Tuning a nanobody against aspartyl-tRNA amidotransferase

The starting design is a nanobody of 122 residues that sits against a mostly helical surface of its target, aspartyl-tRNA amidotransferase.

Target sequence: MSLRKQIMDDLKAAMKAGQSDKVSQIRGITAKIKDLDVAARASGAEVADPDIISALRSMIKSRTESAKMYRDGGRPELAENEEGEIATIQSYLPPELSEGTLKAAIEEAVKATGAASMKDMGKVMGVLKERFGADLDPAKASGLVKARLSA

Starting nanobody: DVQLVESGGGLVQPGGSLRLSCAASGFIFSLHKMGWFRQAPGKEREFIGAISSRTGRTFYAVSVKGRFTISRDNSKNTLYLQMNSLRPEDTAVYYCAATTEATLYVSSFKYWGQGTLVTVSS

Folding the sequences together gives this model.
């Protein structure tokens, strides 16, 4: 089942169940997907599950920053609202690759590409993206690759 | 010293139920989001569900939604997992975990229990 269909089915179910917080959270997701659709239509492209996953990761990052700001500002109830949204968004993402799995794959990619420095970052990331596809969070992976290549 | 101690695991037949408990000490339980994870042999640790520190809001992985219920008792520093309609694929070591971070990744959780084994077998 595509992510788009799963998200739309979940929205309908939440509406039928009267779950107003869940409805609001999922509507934030469908609004983002609509923005992606509008942008893709302009270029003749179609929005696929990997595009949606990338957008969902970006939404989590933004809401994580908001939650921190609310807690720093003495507004823990607002931080928990953001965290509830994060939890809903995260439920549509593939499981996190463990740090151990990523570090092992990075060593293999460094060996395979002969990478020696930061100029080889793209080669290493290319191998990882080929291996893991949408399961790879590029931001997390790039941080670990940078740590490995600049050691 | 921070401790999370799970209990209530055991052998159960498919369709059965178990209730897991997690006793917490050494940190401010009421300020932490609590989560349950599980790990089957040879597999990565998998998120099951979580419960917020303040609002009591719960979230569940799709694989357990409708069958598992998370609750907490801040006065007893205890987290619970009610598991119903158990299936052989629910066999795993179950872990209690605590975080103050916004996300629910394995990497988000700072404190972990030792785990309790649940075996679902006919």
């Amino acid at each position: 089942m595509s992510l788009r269909k799963q998200i739309m089915d979940d929205l309908k179910a939440a509406m039928k169940a009267g779950q107003s917080d869940k409805v609001s959270q999922i509507r934030g997701i469908t609004a983002k997907i609509k923005d992606l659709d509008v942008a893709a239509r302009a270029s003749g492209a179609e929005v696929a599950d990997p595009d949606i996953i990338s957008a969902l990761r970006s939404m989590i990052k933004s809401r994580t920053e908001s939650a921190k700001m609310y807690r720093d500002g003495g507004r823990p109830e607002l931080a928990e609202n953001e965290e509830g949204e994060i939890a809903t968004i995260q439920s549509y993402l593939p499981p996190e690759l463990s740090e151990g799995t990523l570090k092992a794959a990075i060593e293999e990619a460094v060996k395979a590409t002969g990478a020696a420095s930061m100029k080889d970052m793209g080669k290493v990331m290319g191998v990882l993206k080929e291996r893991f596809g949408a399961d790879l969070d590029p931001a997390k992976a790039s941080g670990l690759v940078k740590a490995r290549l600049s050691a | 010293d921070v401790q999370l101690v799970e209990s209530g695991g055991g052998l159960v037949q498919p369709g059965g139920s178990l209730r897991l408990s997690c006793a917490a000490s050494g940190f401010i339980f009421s300020l932490h989001k609590m989560g349950w994870f599980r790990q089957a042999p040879g597999k990565e640790r998998e998120f099951i569900g979580a419960i917020s520190s303040r609002t009591g809001r719960t979230f569940y992985a799709v694989s357990v939604k409708g069958r598992f219920t998370i609750s907490r008792d801040n006065s007893k520093n205890t987290l619970y997992l009610q598991m119903n309609s158990l299936r052989p694929e629910d066999t795993a070591v179950y872990y209690c975990a605590a975080t103050t971070e916004a996300t629910l990744y394995v990497s988000s959780f700072k404190y972990w229990g030792q785990g309790t084994l649940v075996t679902v077998s006919s």

Residues are numbered sequentially along each chain, not by an antibody scheme. All structures and outcomes here are computed predictions, and real binding may differ.

All three binding loops take part. In CDR1, K33 forms a salt bridge with target E83. In CDR2, S53, R54 and T55 hydrogen-bond to target E80, R57 pairs with target D21, and F59 lies over target G84 and A87. In CDR3, A102 rests against target T64 and E83, while L104 through S107 run along target A87, Q90 and E96. Framework residue E44 reaches target S98 and T101.

Each variant is made from, and compared with, the best design so far, called the working design. Changes always refer to the nanobody.

1. What does Y105L do in CDR3? Prediction: the variant ranks lower. Leucine still lies against target Q90 and E96, as tyrosine does. A broad ring with a polar tip may suit these polar neighbours better than a branched hydrocarbon. The start remains the working design.

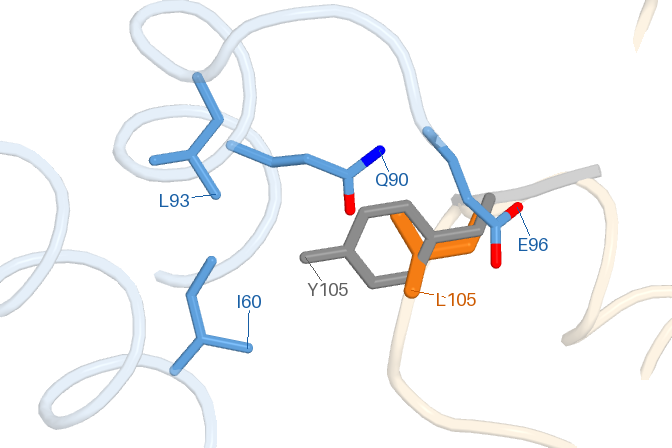
Y105L beside target Q90 and E96, with the old side chain in gray, the new one in orange and target residues in blue. Here and below, any dashes link polar atoms that lie close in one sampled model; the text follows the consensus of the predictions, so the two can differ.

2. How do K33Y, A102V and T103V fare together? Prediction: a much weaker binder is expected. The variant has no reliable placement on the target. Tyrosine cannot reproduce the salt bridge from K33 to target E83, and valine at 102 adds bulk near target T64, but neither can be separated from the change at the lightly engaged T103.

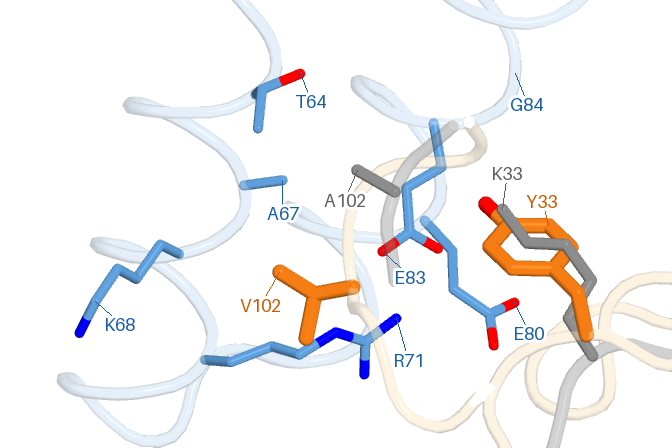
A102V and K33Y laid onto the earlier pose, near target T64, E80 and E83.

3. What about F59T in CDR2? Prediction: it is expected to reduce affinity sharply. F59 covers target G84 and A87, whose small size leaves room for a ring to lie against the helix. Threonine is probably too short to cover that patch, and the binding position becomes uncertain.

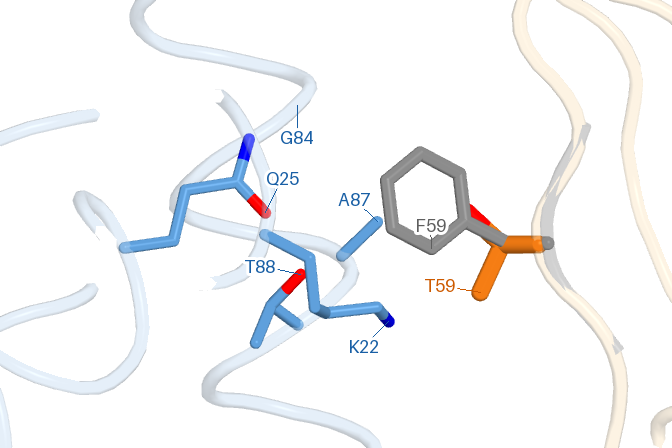
F59T laid onto the earlier pose, facing target G84 and A87.

4. What happens with S107Y? Prediction: it ranks far lower. Serine hydrogen-bonds to target E96 through both backbone and side chain. Tyrosine gives up those bonds and leans against target K140 instead, suggesting that a hydroxyl is useful here only on a short side chain.

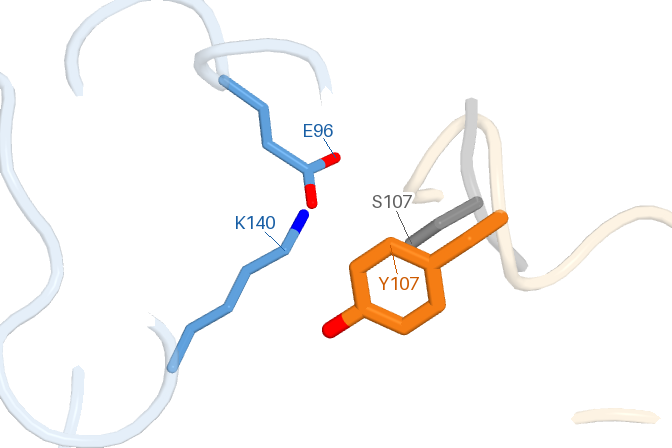
S107Y with target E96 and K140.

5. How does K33A combine with E101N? Prediction: the pair is expected to be very harmful. Alanine removes the positive charge paired with target E83, while asparagine neutralizes a glutamate that only grazes the same residue. No dependable complex emerges. The lost salt bridge is a plausible cause, though neither change is tested alone.

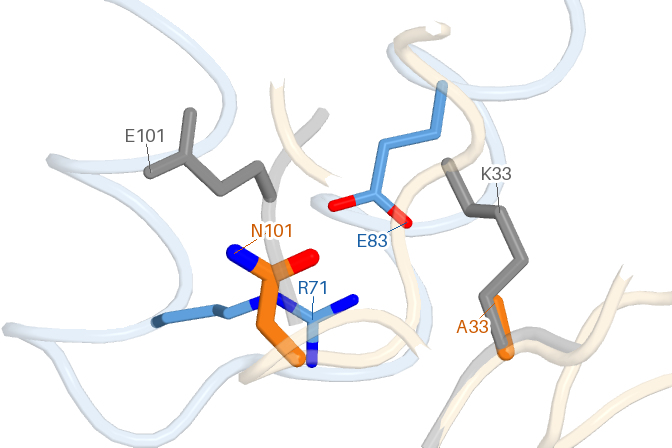
E101N and K33A laid onto the earlier pose, near target R71 and E83.

6. Where do T55S, A102V and Y105L leave the design? Prediction: it ranks much lower. The original residues meet target E80, T64/E83 and Q90/E96 respectively, and the variant cannot be placed with confidence. Y105L alone costs less, so at least one of the other changes seems to add to the damage.

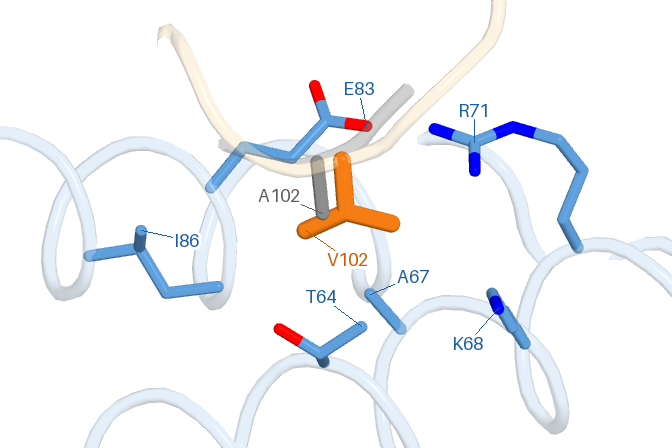
A102V among target T64, A67, E83 and I86.

7. What if the rings are exchanged, with F59Y and Y105H? Prediction: modelled binding is reduced. Both rings keep their target partners, G84 and A87 for position 59, Q90 and E96 for 105. CDR2 gains contact with target E80, but S107 loses its backbone hydrogen bond to target E96. The smaller histidine may support that end of CDR3 less well.

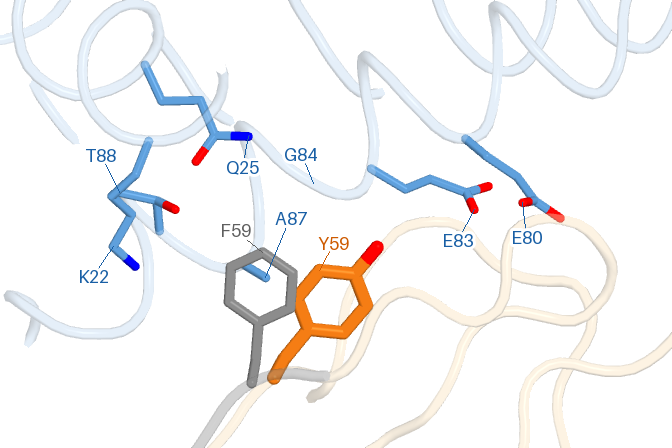
F59Y with target G84, A87 and their neighbours.

8. How does Y105K affect things? Prediction: this is expected to be a far weaker binder. Lysine might seem a natural partner for target E96, yet the nanobody no longer has a clear binding position. A flexible charged chain apparently cannot replace the ring lying against target Q90 and E96.

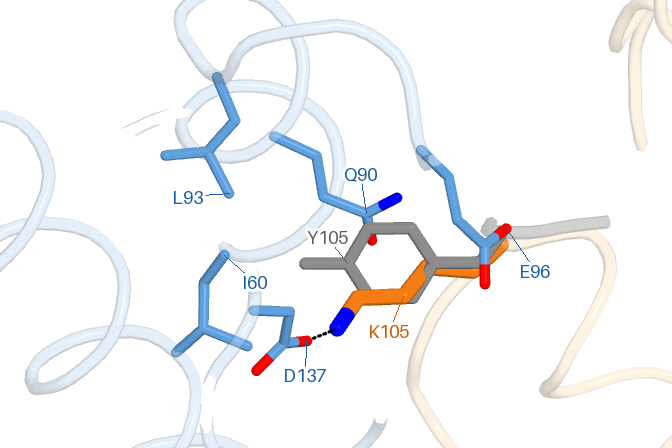
Y105K near target Q90, E96 and D137.

9. What comes of F59L, A102F and Y105S? Prediction: the trio ranks far lower. It removes the rings facing target G84/A87 and Q90/E96, and adds one where alanine fits against target T64 and E83. Lost surface and crowding could both contribute, but the complex is too uncertain to tell.

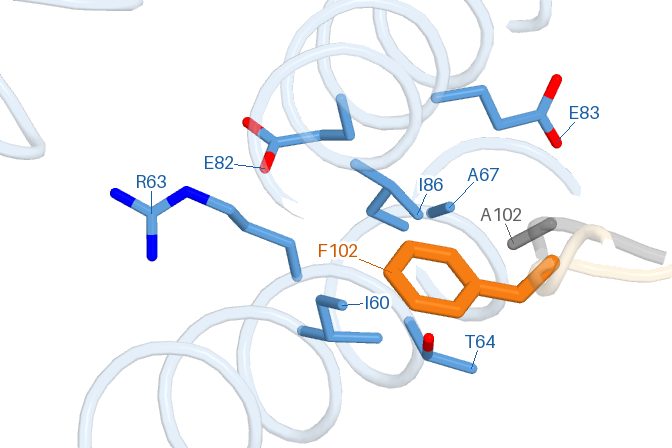
A102F laid onto the earlier pose, among target T64, E83 and I86.

10. What does T55S do alone? Prediction: it ranks higher and becomes the working design. Serine keeps threonine's backbone and side-chain hydrogen bonds to target E80, while framework E44 loses its bond to target S98. These contacts do not explain the gain. The result does make A102V the likelier source of the extra damage in variant 6.

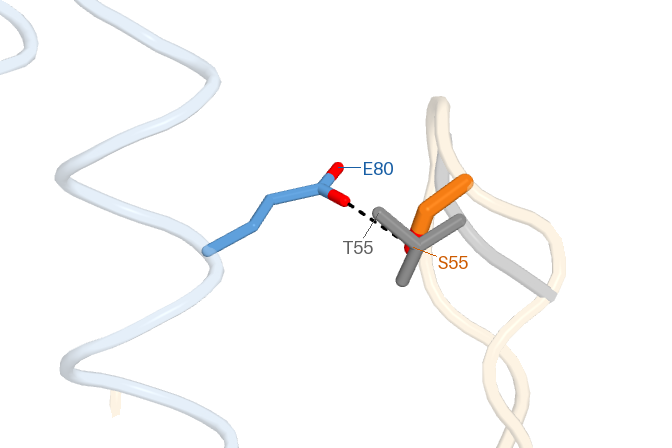
T55S beside target E80.

11. With S55 in place, what follows from R54S and T103V? Prediction: computed binding is greatly reduced. Serine at 54 hydrogen-bonds to target E80 but lacks arginine's packing against target P76 and E80. Valine at 103 only skims target I86, where threonine sits snugly, and L104 loses contact with target A87. Looser packing in both loops may outweigh the new bond.

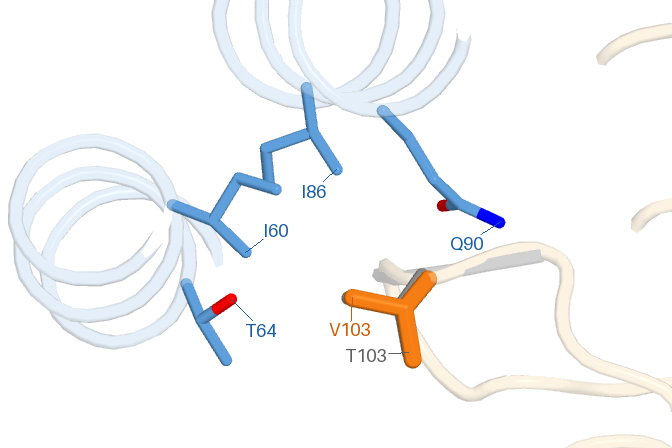
T103V among target I60, T64, I86 and Q90.

12. How about R54Y, A102D and Y105R? Prediction: together they are expected to be very harmful. No trustworthy arrangement remains to show what becomes of the contacts with target P76, E80, Q90 and E96. Aspartate at 102 would put a negative charge beside target E83, so repulsion is one possible cause.

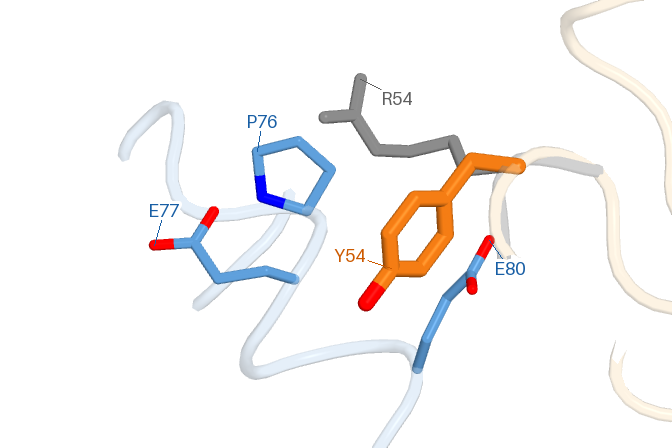
R54Y laid onto the earlier pose, beside target P76, E77 and E80.

13. What is the effect of K33A with A102V? Prediction: the variant ranks much lower. Both original residues touch target E83, one through charge and the other through close fit. Shortening the first while enlarging the second may disturb that shared site, and the nanobody's position is left unresolved.

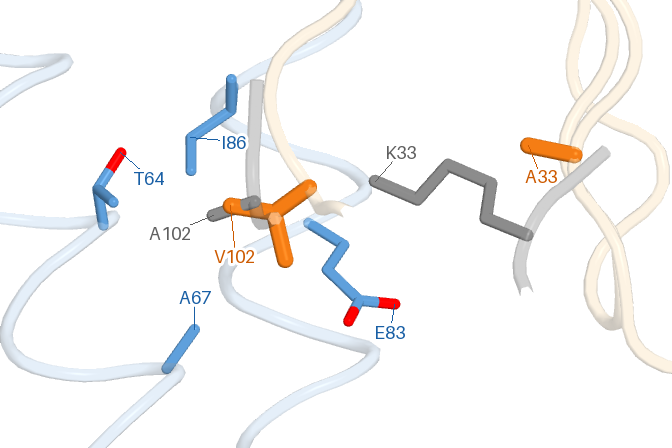
A102V and K33A near target T64, A67, E83 and I86.

14. And R54S, A102V and Y105L together? Prediction: affinity is expected to fall steeply. The changes shorten the side chains facing target P76 and Q90 and enlarge the one facing target T64, leaving no convincing fit. Every variant containing A102V so far ranks far lower, which hints at limited room, although it always comes with other changes.

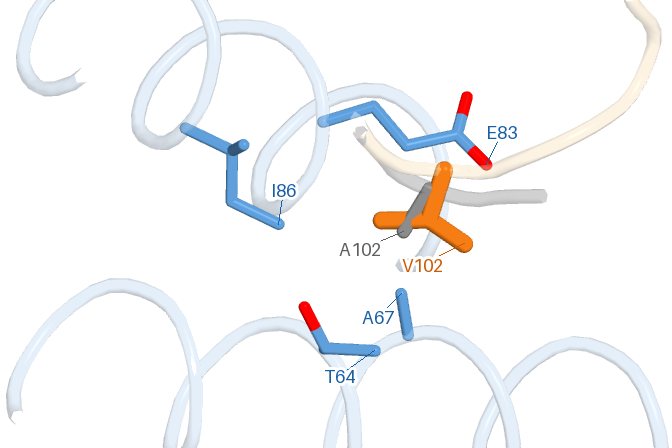
A102V facing target T64, A67, E83 and I86.

15. What do R54L and F59Y bring? Prediction: modelled binding is improved, and both changes join the working design. Leucine keeps the backbone bond to target E80 and the contact with P76, and now also rests against target E77. Y59 covers target G84 as well as A87. Nearby, S52 gains a hydrogen bond to target E80 and R57 settles against target N81. Position 54 seems to need packing surface more than charge, though the credit cannot be divided.

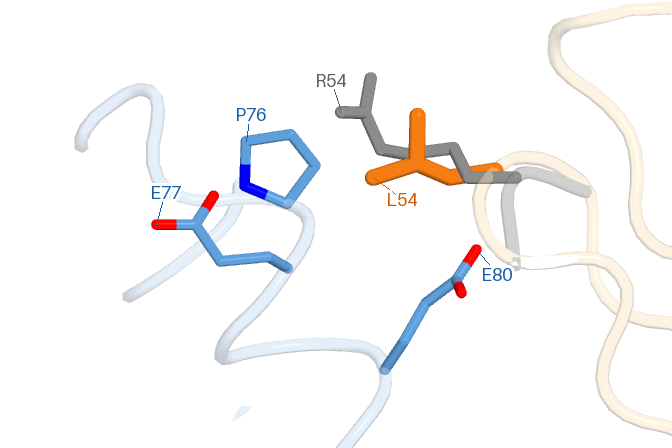
R54L beside target P76, E77 and E80.

16. What happens with L54R, Y59F and Y105G? Prediction: a much weaker binder is expected. The first two changes restore variant 10, which has a defined binding position, whereas this variant has none. That difference points to Y105G. Glycine offers no side chain to target Q90 and E96 and may also loosen the loop.

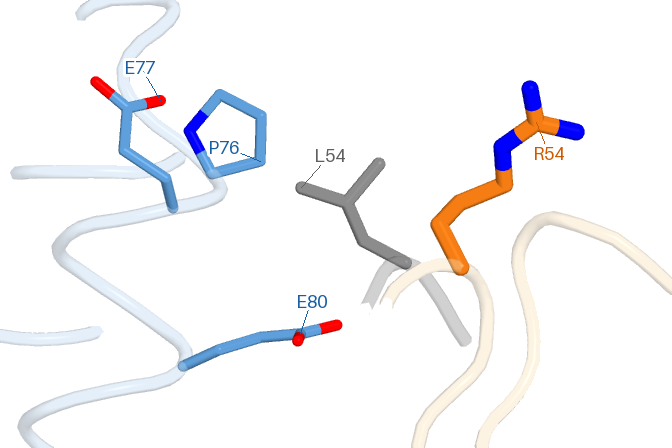
L54R laid onto the earlier pose, near target P76, E77 and E80.

17. How does CDR3 respond to T103I, Y105W and V106N? Prediction: the variant ranks lower. Isoleucine makes firmer contact with target I60, tryptophan stays against target Q90 and E96, and N106 makes a backbone hydrogen bond to target E96. However, L104 loses its hold on target A87, so the larger residues may shift the loop.

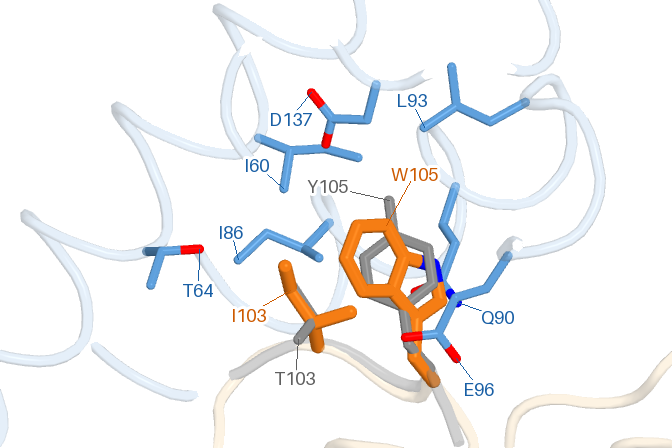
Y105W and T103I with target I60, I86, Q90 and E96.

18. What results from L54F, Y59F and L104Y? Prediction: the set is expected to enhance affinity and is carried forward. F54 keeps the contacts with target P76, E77 and E80, and F59 still covers target G84 and A87. Y104 retains leucine's contact with target A87 and backbone bond to Q90, while spreading over target E83 and I86 and hydrogen-bonding to the E83 backbone. S52 also gains packing against target E80. The losses are the K33 salt bridge, the S53 side-chain bond to target E80 and R57's packing against target N81. The broader reach of Y104 may compensate, but no variant isolates it.

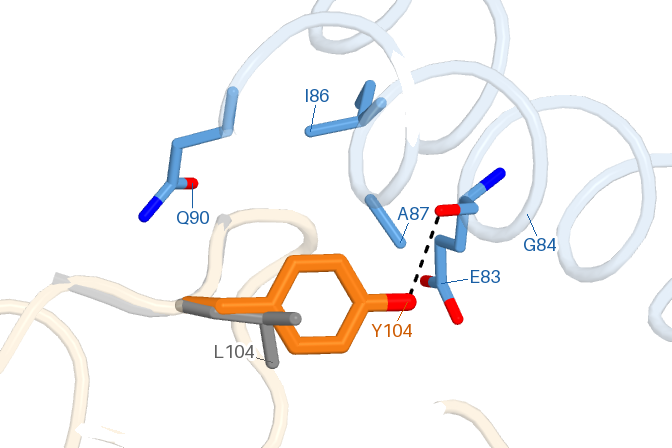
L104Y among target E83, I86, A87 and Q90.

Variant 18 is the best design overall. It differs from the start by R54F, T55S and L104Y, ranks far higher, and has a confidently predicted interface.

Final nanobody: DVQLVESGGGLVQPGGSLRLSCAASGFIFSLHKMGWFRQAPGKEREFIGAISSFSGRTFYAVSVKGRFTISRDNSKNTLYLQMNSLRPEDTAVYYCAATTEATYYVSSFKYWGQGTLVTVSS

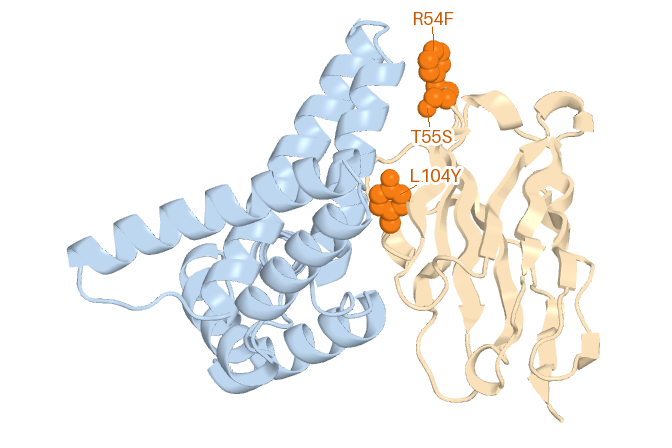
The final complex, with the target in pale blue, the nanobody in pale orange and side chains that differ from the start as orange spheres.

What does this target want from a binder? In CDR2, the predictions favor small polar residues around target E80, which is held by S52, S55 and the loop's backbone. They favor leucine or phenylalanine at 54 against target P76 and E77, and phenylalanine or tyrosine at 59 over target G84 and A87.

In CDR3, they favor a small alanine at 102, threonine at 103 beside target I86, and tyrosine at 104 along the helix from target E83 to Q90. Tyrosine at 105 and serine at 107 secure the stretch from target Q90 to E96.

The clearest things to avoid, each predicted to be harmful alone, are threonine at 59, leucine or lysine at 105, and tyrosine at 107. Glycine at 105 also looks poor. Bulk or charge at 102 and replacement of K33 appear risky, but that evidence comes only from combined changes, and the final design keeps K33 without its salt bridge. Although the site is rich in glutamates, the predictions favor well-placed rings and short hydrogen-bonding side chains over added positive charge.